# A nanobody against a bacterial DUF2249 domain

The binding site on this bacterial DUF2249 domain-containing protein mixes nonpolar and aromatic side chains with histidines and charged groups, across helices and a loop. A nanobody must cover the greasy patches without leaving their polar neighbors buried and unpaired. All structures and binding outcomes here come from computation, and none from experiment.

Target sequence: MSDTEQVLDVRNEPPFRRHELIFRTYQALQPGEGFLLVNDHDPKPLYYQFSAEHAGEFTWDYVETGPDVWRVRIGRTAP

Starting nanobody: QVQLQESGGGLVQAGGSLRLSCAASGHTSYISEVGWFRQAPGKEREFVGAIYWYAPIASYADSVKDRFTISRDNAKNTVYLEMNNLKPEDTAVYYCAASLDIGIAGPDSSKYDYWGQGTQVTVSS

The two are predicted to dock like this:
């Protein structure tokens, strides 16, 4: 049973580790897989980076939009 | 590590124009937002404006938004502050700063991790 969604909570990580952890988690995804990112403020700048580097290859769905907790489901598109 | 270097400051007459540059080096792919701040003698540091590293979307303090423009040159890893219709109250040391946070920094100076040394802008009347 491996159906539990991976949650990546970065709120207690220093800023430079947040990028590394997120992109490492994303790169390990199989097509159609995703994870739930949890952050303490709007990760919109990260969306722009994904759009610049992975256009057409990722999904981005806001699940919770603050003000204290931001949750975004980030996924890898199926072929 | 990110290093930032401002340039383009100087003395200019009121009503004039000046363009500042902020050249970034080091781990520039980790930058999410670049902000411009300024500090006049005896005053607190003030937000001027910011631009996303990966999108051409900028925000500005109300006091400058019709006169200042922020842009980015992707090929040079450089952010510009174009200042028009300068006034004596724009006199300050101008700093660029980079946020490596995955979230919005905007006017919140505590979200900016690396700062330039500053460049002096002096507007004479």
């Amino acid at each position: 049973m491996s159906d539990t969604e991976q949650v990546l909570d970065v709120r207690n990580e220093p800023p430079f580790r947040r990028h590394e952890l997120i992109f490492r988690t994303y790169q390990a995804l199989q097509p159609g897989e995703g994870f739930l990112l949890v952050n303490d403020h709007d990760p919109k700048p990260l969306y722009y980076q994904f759009s610049a580097e992975h256009a057409g290859e990722f999904t981005w769905d806001y699940v919770e939009t603050g003000p204290d907790v931001w949750r975004v489901r980030i996924g890898r598109t199926a072929p | 590590q990110v290093q930032l270097q401002e340039s383009g400051g100087g003395l200019v007459q009121a009503g004039g124009s000046l363009r500042l540059s902020c050249a970034a080096s080091g781990h520039t792919s980790y930058i999410s937002e670049v902000g411009w701040f300024r500090q006049a003698p005896g005053k607190e540091r003030e937000f001027v404006g910011a631009i996303y590293w990966y999108a051409p979307i900028a925000s500005y303090a109300d006091s400058v938004k019709d006169r200042f423009t922020i842009s980015r040159d992707n090929a040079k890893n450089t952010v510009y502050l174009e200042m028009n219709n300068l006034k004596p109250e724009d006199t300050a040391v101008y700093y660029c700063a980079a946020s490596l946070d995955i979230g919005i920094a905007g006017p919140d100076s505590s979200k900016y991790d690396y700062w330039g040394q500053g460049t002096q802008v002096t507007v004479s009347s």

Residues are numbered sequentially along each chain, without an antibody numbering scheme. Each step mutates the baseline, the best design so far, which carries over unchanged unless a replacement is stated.

## The CDR2 and CDR3 loops

Step 1. Mutating tyrosine 52 to lysine and aspartate 101 to tryptophan should make binding much weaker. In the baseline, Tyr52 of CDR2 rests on the target's Pro45 and Tyr48, while Asp101 of CDR3 hydrogen-bonds to the target's His41. The variant has no reliable pose, so the lost ring and the added bulk both remain suspects.

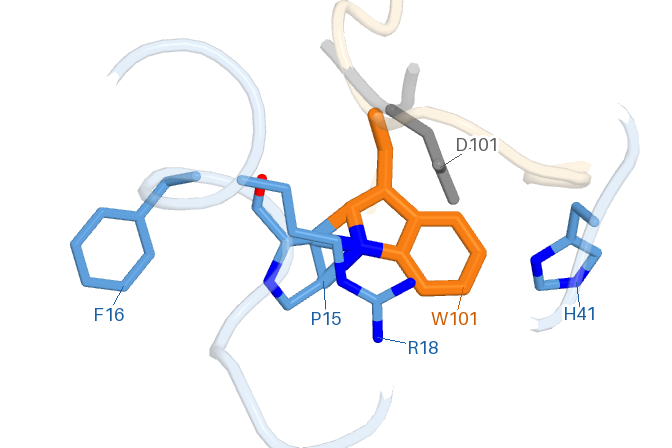
Aspartate 101 to tryptophan near target Pro15, Phe16, Arg18 and His41, with the old side chain in gray, the new in orange and the target in blue. In every panel, a dashed line is a polar contact in that particular model; only those that persist from model to model count as bonds in the text.

Step 2. For alanine 55 to leucine with leucine 100 to phenylalanine, the prediction is a large loss of affinity. Ala55 sits against the target's Tyr48, and Leu100 only grazes its Pro15 and His19. Both replacements are larger, so crowding is plausible, but no dependable complex emerges to confirm it.

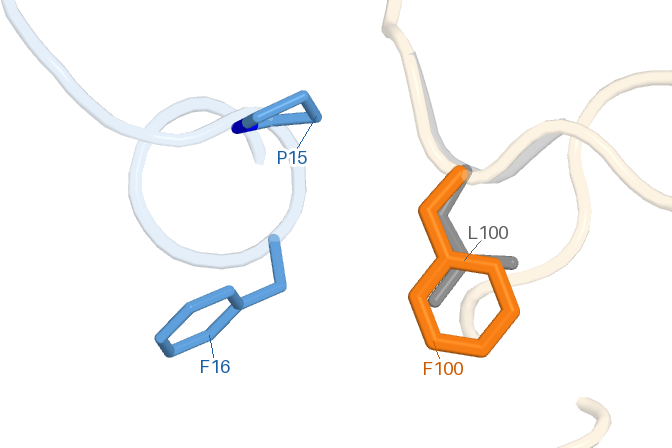
Leucine 100 to phenylalanine beside target Pro15 and Phe16.

Step 3. Isoleucine 102 to leucine is computed to bind more weakly. Ile102 of CDR3 nestles among the target's Arg18, His19, Ile22, Asn39 and Leu46, with a backbone hydrogen bond to Leu46. Leucine reaches Pro43 but gives up His19, Asn39 and that bond. The binder's Ile104 also loses its backbone bond to target Asp42, suggesting that the different branching shifts the loop.

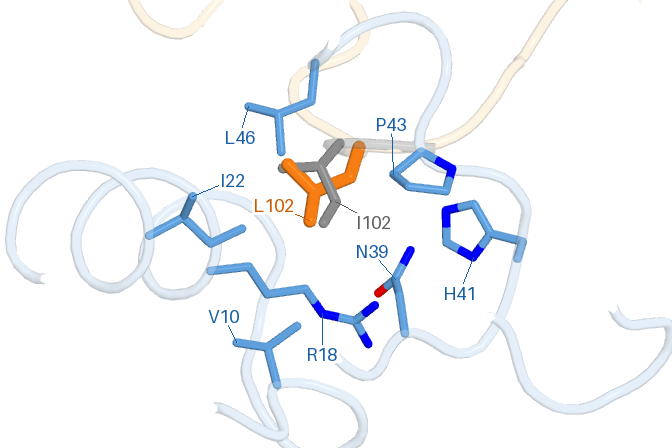
Isoleucine 102 to leucine among target Val10, Arg18, Ile22, Asn39, His41, Pro43 and Leu46.

Step 4. Judged against the baseline, isoleucine 102 to valine with isoleucine 104 to arginine diminishes predicted binding. The shorter valine loses the target's Asn39 and the backbone bond to Leu46. Arg104 keeps its backbone bond to target Asp42 and its contact with Pro45, but no longer lies against Asp42 or Lys44 and forms no salt bridge. Either loss of packing could be responsible.

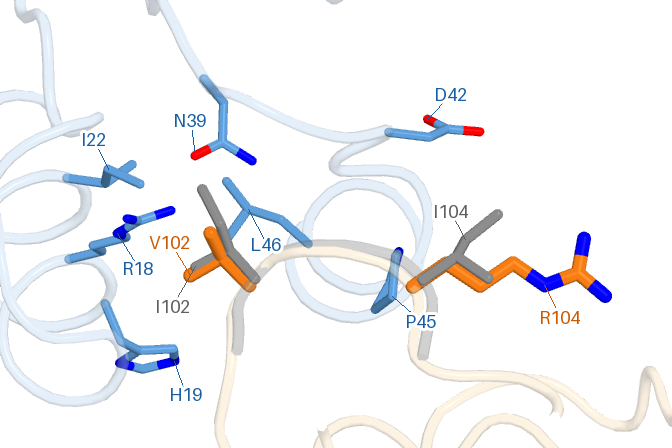
Isoleucine 102 to valine and isoleucine 104 to arginine, with target Arg18, His19, Ile22, Asn39, Asp42, Pro45 and Leu46.

## The Pro45 helix and the interface rim

Step 5. According to the model, serine 32 to valine probably lowers affinity. Ser32 of CDR1 only brushes the target's Pro45. Valine packs against it, but the backbone hydrogen bond from the binder's Ser29 to target Gln49 disappears. A branch so close to the main chain may disturb CDR1 for little added contact.

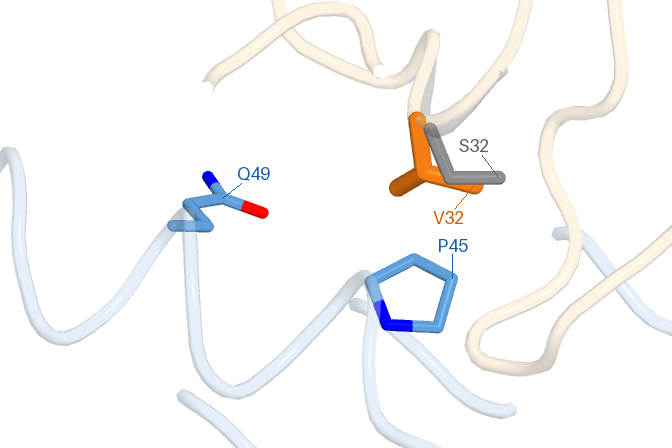
Serine 32 to valine near target Pro45 and Gln49.

Step 6. The variant with tyrosine 52 to lysine and aspartate 113 to asparagine is predicted to be a far weaker binder than the baseline. It cannot be placed with confidence. Asp113 of CDR3 scarcely reaches the target's Pro15, so suspicion falls on replacing the Tyr52 ring with a flexible, charged chain, although that mutation is not isolated.

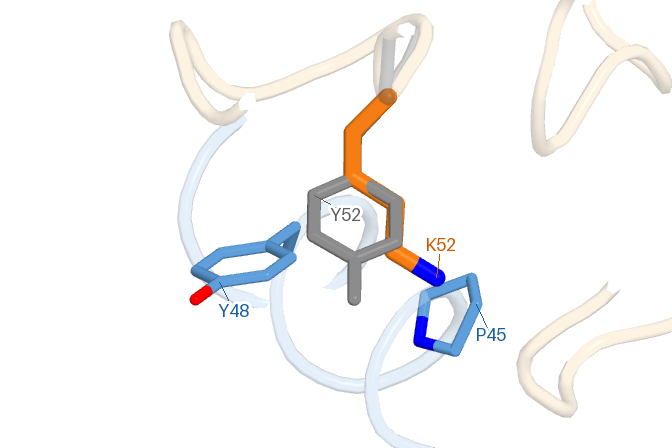
Tyrosine 52 to lysine, overlaid on the earlier pose, with target Pro45 and Tyr48.

Step 7. Introducing tyrosine 30 to arginine and tyrosine 52 to tryptophan should weaken binding sharply. Tyr30 of CDR1 makes only a glancing contact with the target's His19. Tryptophan keeps position 52 aromatic but may be too large for the space by target Pro45 and Tyr48. Without a trustworthy pose, the arginine cannot be cleared either.

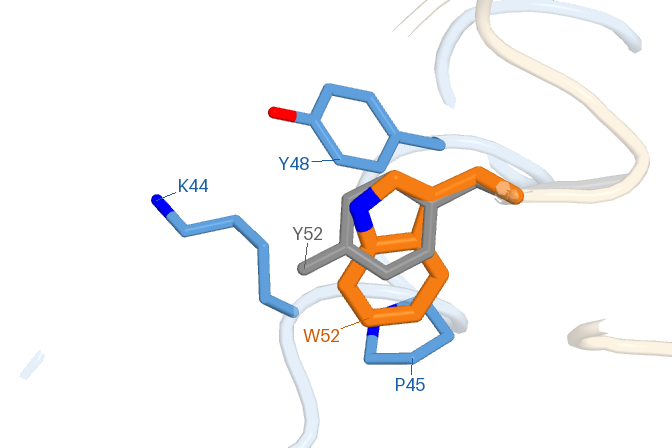
Tyrosine 52 to tryptophan, overlaid on the earlier pose, with target Lys44, Pro45 and Tyr48.

Step 8. For leucine 100 to glycine, the predicted outcome is a gain of affinity, and this variant becomes the baseline. Both residues only skim the target's Pro15 and His19, with glycine also brushing Phe16, so direct contacts explain little. A more flexible CDR3 may help: in this design the neighboring Asp101 also touches target Pro15 and forms a salt bridge with Arg18.

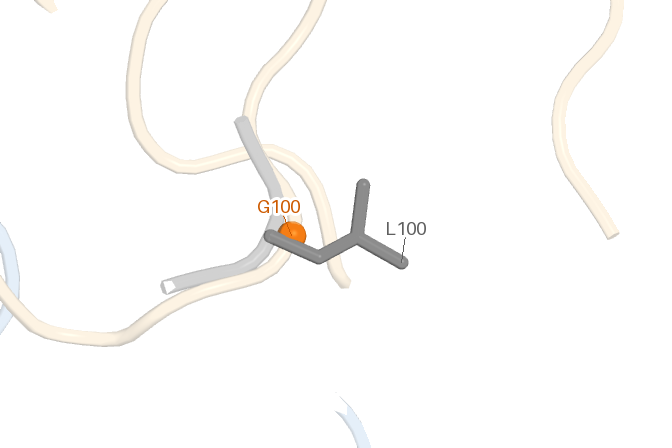
Leucine 100 to glycine, with no target residue close enough to be drawn.

## Contacts around Tyr48, His41 and Asp42

Step 9. Tyrosine 54 to phenylalanine with isoleucine 57 to valine gives weaker computed binding. Phe54 still covers the target's Tyr48, Gln49 and Ala52, but without a hydroxyl it loses the hydrogen bond to Gln49. Val57 hardly reaches the Tyr48 ring that isoleucine leans on. Each CDR2 mutation removes an interaction, and their costs cannot be separated.

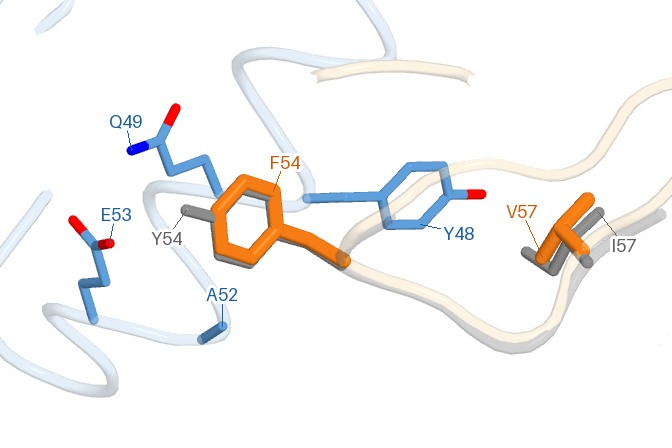
Tyrosine 54 to phenylalanine and isoleucine 57 to valine, with target Tyr48, Gln49, Ala52 and Glu53.

Step 10. Relative to the baseline, tyrosine 54 to histidine with isoleucine 102 to arginine greatly diminishes predicted binding. No credible pose results. Arginine would bring a positive charge close to the target's Arg18 and the nonpolar Ile22 and Leu46, while histidine offers a smaller ring to target Tyr48. Either could be damaging.

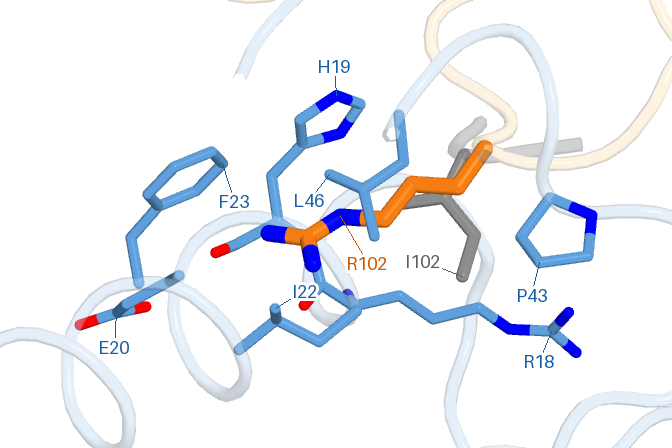
Isoleucine 102 to arginine, overlaid on the earlier pose, with target Arg18, His19, Glu20, Ile22, Phe23, Pro43 and Leu46.

Step 11. In the model, isoleucine 104 to aspartate probably lowers affinity by a wide margin. The backbone bond to the target's Asp42 survives, but packing on Asp42, Lys44 and Pro45 is gone. The new carboxylate also sits near that of Asp42, so repulsion likely compounds the lost nonpolar contact.

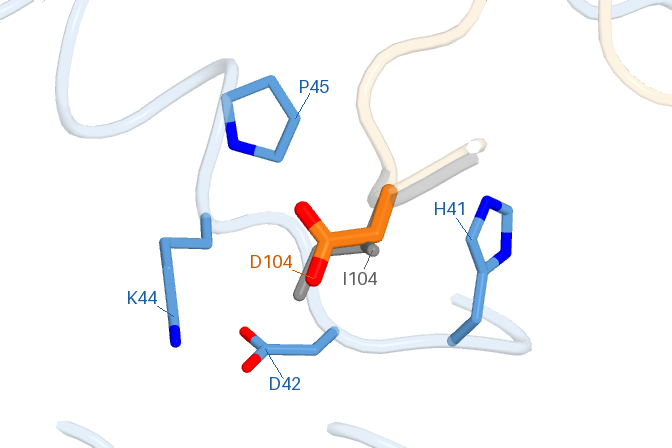
Isoleucine 104 to aspartate beside target His41, Asp42, Lys44 and Pro45.

Step 12. Built from the baseline, the variant with tyrosine 52 to valine and aspartate 101 to tyrosine is expected to bind far more weakly. Its placement is uncertain. Valine offers little surface to the target's Pro45 and Tyr48, and tyrosine cannot reproduce the salt bridge from Asp101 to target Arg18. Every variant lacking Tyr52 so far fares badly, though always with a second mutation.

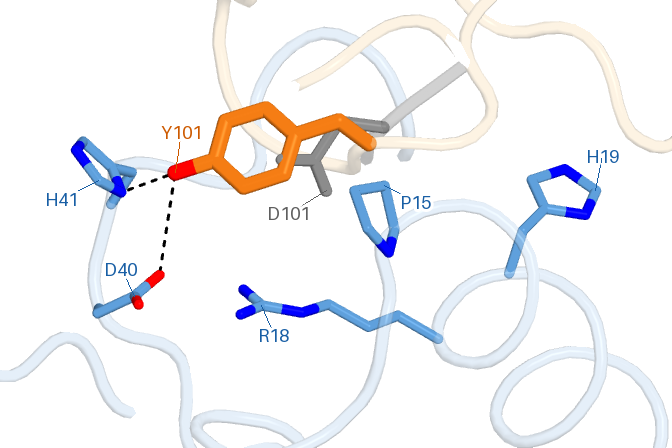
Aspartate 101 to tyrosine among target Pro15, Arg18, His19, Asp40 and His41.

## CDR1 beside Pro45

Step 13. Changing glutamate 33 to aspartate should make binding weaker. The charge is unchanged, and both side chains lie at the fringe of the target's Pro45, so the contacts do not explain the result.

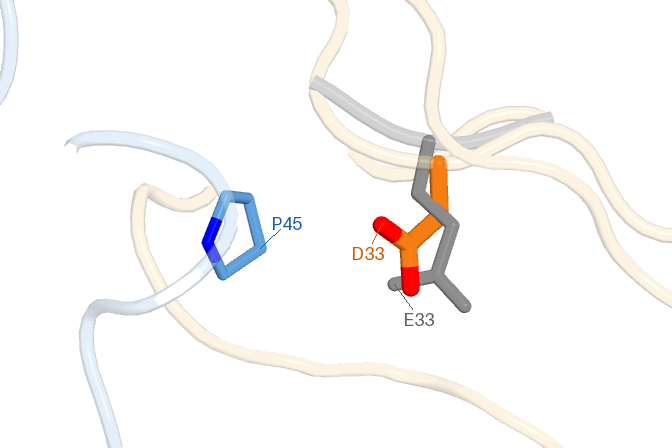
Glutamate 33 to aspartate near target Pro45.

Step 14. Serine 32 to methionine brings a predicted gain of affinity and joins Gly100 in the baseline. Where serine only brushes the target's Pro45, methionine packs against His19, Pro45, Leu46 and Gln49. Its long, unbranched chain apparently fills space that valine cannot reach. The gain comes even though the binder's Asp101 loses its Pro15 contact and Arg18 salt bridge.

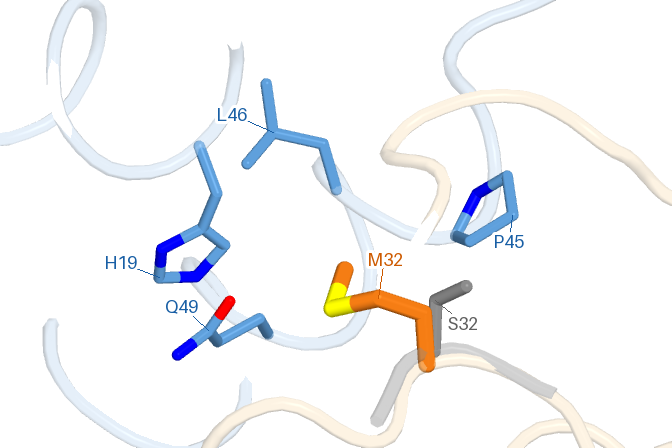
Serine 32 to methionine among target His19, Pro45, Leu46 and Gln49.

## CDR3 along the His41 loop

Step 15. Computed binding is essentially unaltered by aspartate 101 to leucine with isoleucine 104 to proline, and neither is kept. Leu101 trades a hydrogen bond to the target's His41 for packing against it. Pro104 touches target Asp42 but loses the backbone bond, along with Lys44 and Pro45. The binder's Ile102 rearranges, gaining a backbone bond to target Asn39, so gains and losses may cancel.

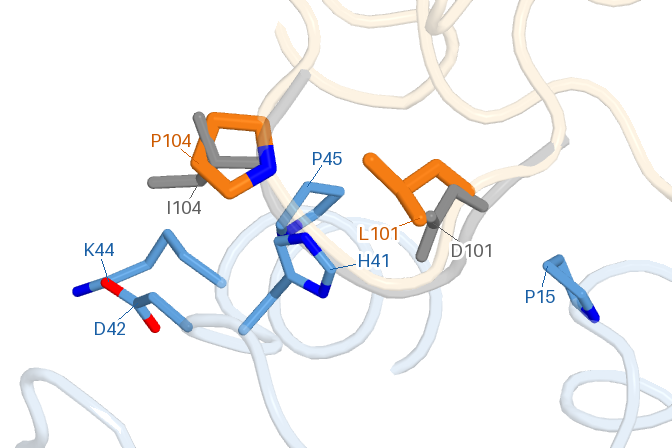
Aspartate 101 to leucine and isoleucine 104 to proline, with target Pro15, His41, Asp42, Lys44 and Pro45.

Step 16. Judged against the same baseline, isoleucine 104 to proline alone reduces predicted binding. Proline has no backbone NH to donate, and it retains only the contact with target Pro45. The hydrogen bonds from the binder's Asp101 to His41 and from Ile102 to Leu46 also vanish. The comparison suggests that Leu101 offsets the cost of proline in step 15.

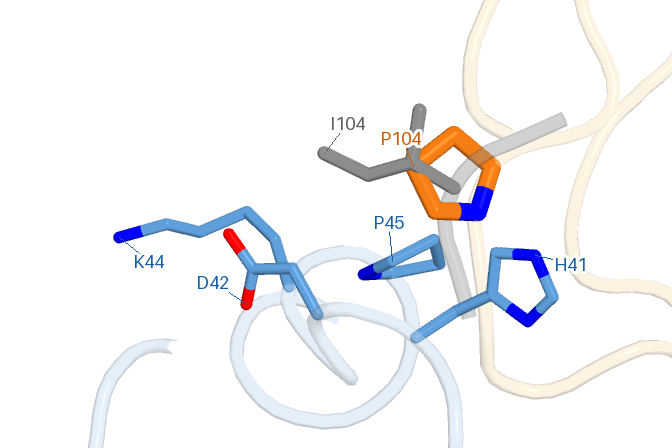
Isoleucine 104 to proline beside target His41, Asp42, Lys44 and Pro45.

Step 17. By the model's estimate, glycine 100 to leucine with aspartate 101 to leucine probably boosts affinity, and the pair enters the baseline. The restored Leu100 stays peripheral, while Leu101 packs against the target's His41. In the binder, Tyr30 gains packing and a hydrogen bond with target Glu20, and Ile102 gains a backbone bond to Asn39 while leaving Ile22. Steps 15 and 16 point to Leu101 as the likely contributor, but it is never tested alone.

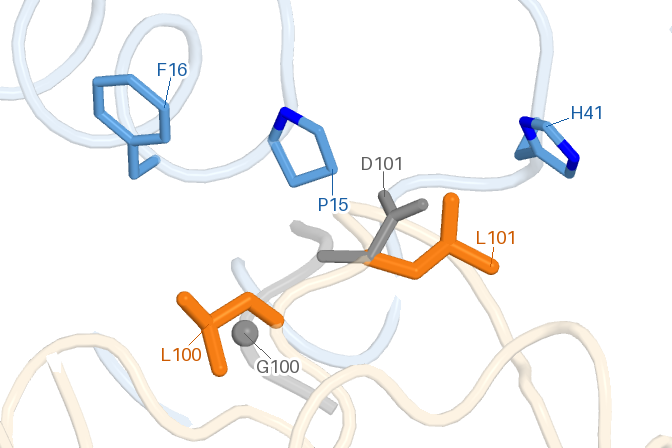
Glycine 100 to leucine and aspartate 101 to leucine, with target Pro15, Phe16 and His41.

Step 18. The variant carrying serine 29 to alanine and isoleucine 102 to threonine is modelled as much the weaker binder. Position 29 stays marginal, yet the adjacent Tyr30 loses its hold on the target's Glu20. Thr102 keeps the backbone bond to target Asn39 but loses Pro43 and places a hydroxyl near the nonpolar Leu46. Both mutations may contribute.

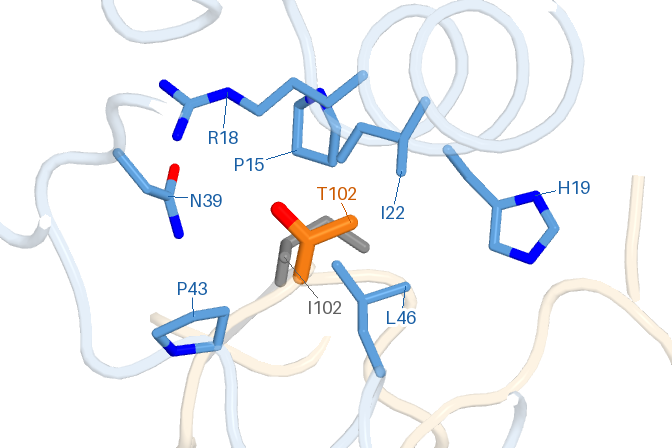
Isoleucine 102 to threonine among target Pro15, Arg18, His19, Ile22, Asn39, Pro43 and Leu46.

Step 19. Adding isoleucine 102 to leucine to this baseline should make little difference to binding, and isoleucine stays. Leucine loses the target's Pro43 but keeps Arg18, His19, Leu46 and the backbone bond to Asn39. Unlike in step 3, the backbone anchor survives, which may explain why the same mutation is now tolerated.

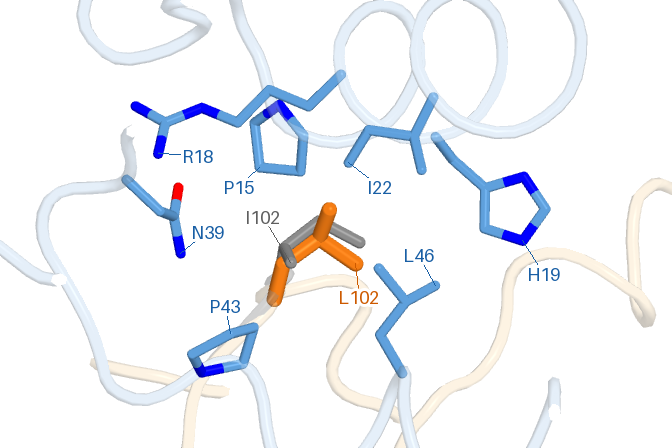
Isoleucine 102 to leucine among target Pro15, Arg18, His19, Ile22, Asn39, Pro43 and Leu46.

## What the target wants from a binder

The best design comes from step 17 and differs from the start by serine 32 to methionine and aspartate 101 to leucine. It has a confidently modelled interface and is predicted to bind far better than the starting nanobody.

Final nanobody: QVQLQESGGGLVQAGGSLRLSCAASGHTSYIMEVGWFRQAPGKEREFVGAIYWYAPIASYADSVKDRFTISRDNAKNTVYLEMNNLKPEDTAVYYCAASLLIGIAGPDSSKYDYWGQGTQVTVSS

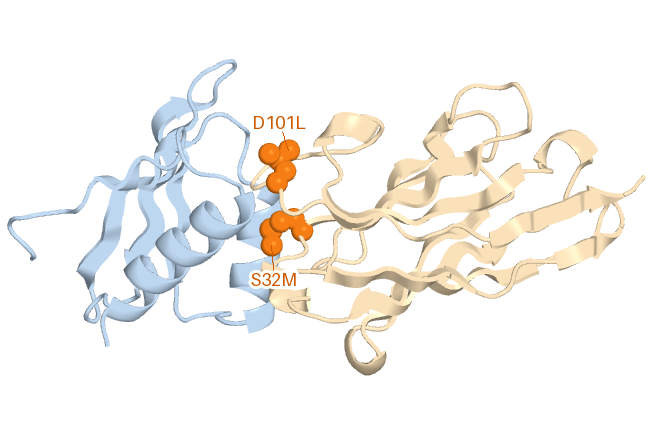
The final complex, with the target in pale blue, the binder in pale orange and the side chains that differ from the start as orange spheres.

In CDR3, the predictions favor a nonpolar residue of isoleucine's size at position 102, set among the target's Arg18, His19, Pro43 and Leu46, with its backbone bonded to Asn39. Leucine is tolerated there in one background only. They also favor leucine at 101 against target His41 and isoleucine at 104 against Pro45.

In CDR1, they favor a long, flexible nonpolar side chain at 32, over the target's Pro45 and Leu46. Tyr30 covers target Phe16 and His19 and hydrogen-bonds to Glu20. In CDR2, they favor keeping Tyr52, Tyr54, Ala55 and Ile57 around the target's Tyr48, with Tyr54 bonded to Gln49, although this evidence comes from paired mutations.

Single mutations argue against aspartate or proline at 104, valine at 32 and aspartate at 33. Paired mutations suggest, less firmly, avoiding replacement of Tyr52, large aromatics at 100 or 101, and smaller, polar or charged side chains at 102.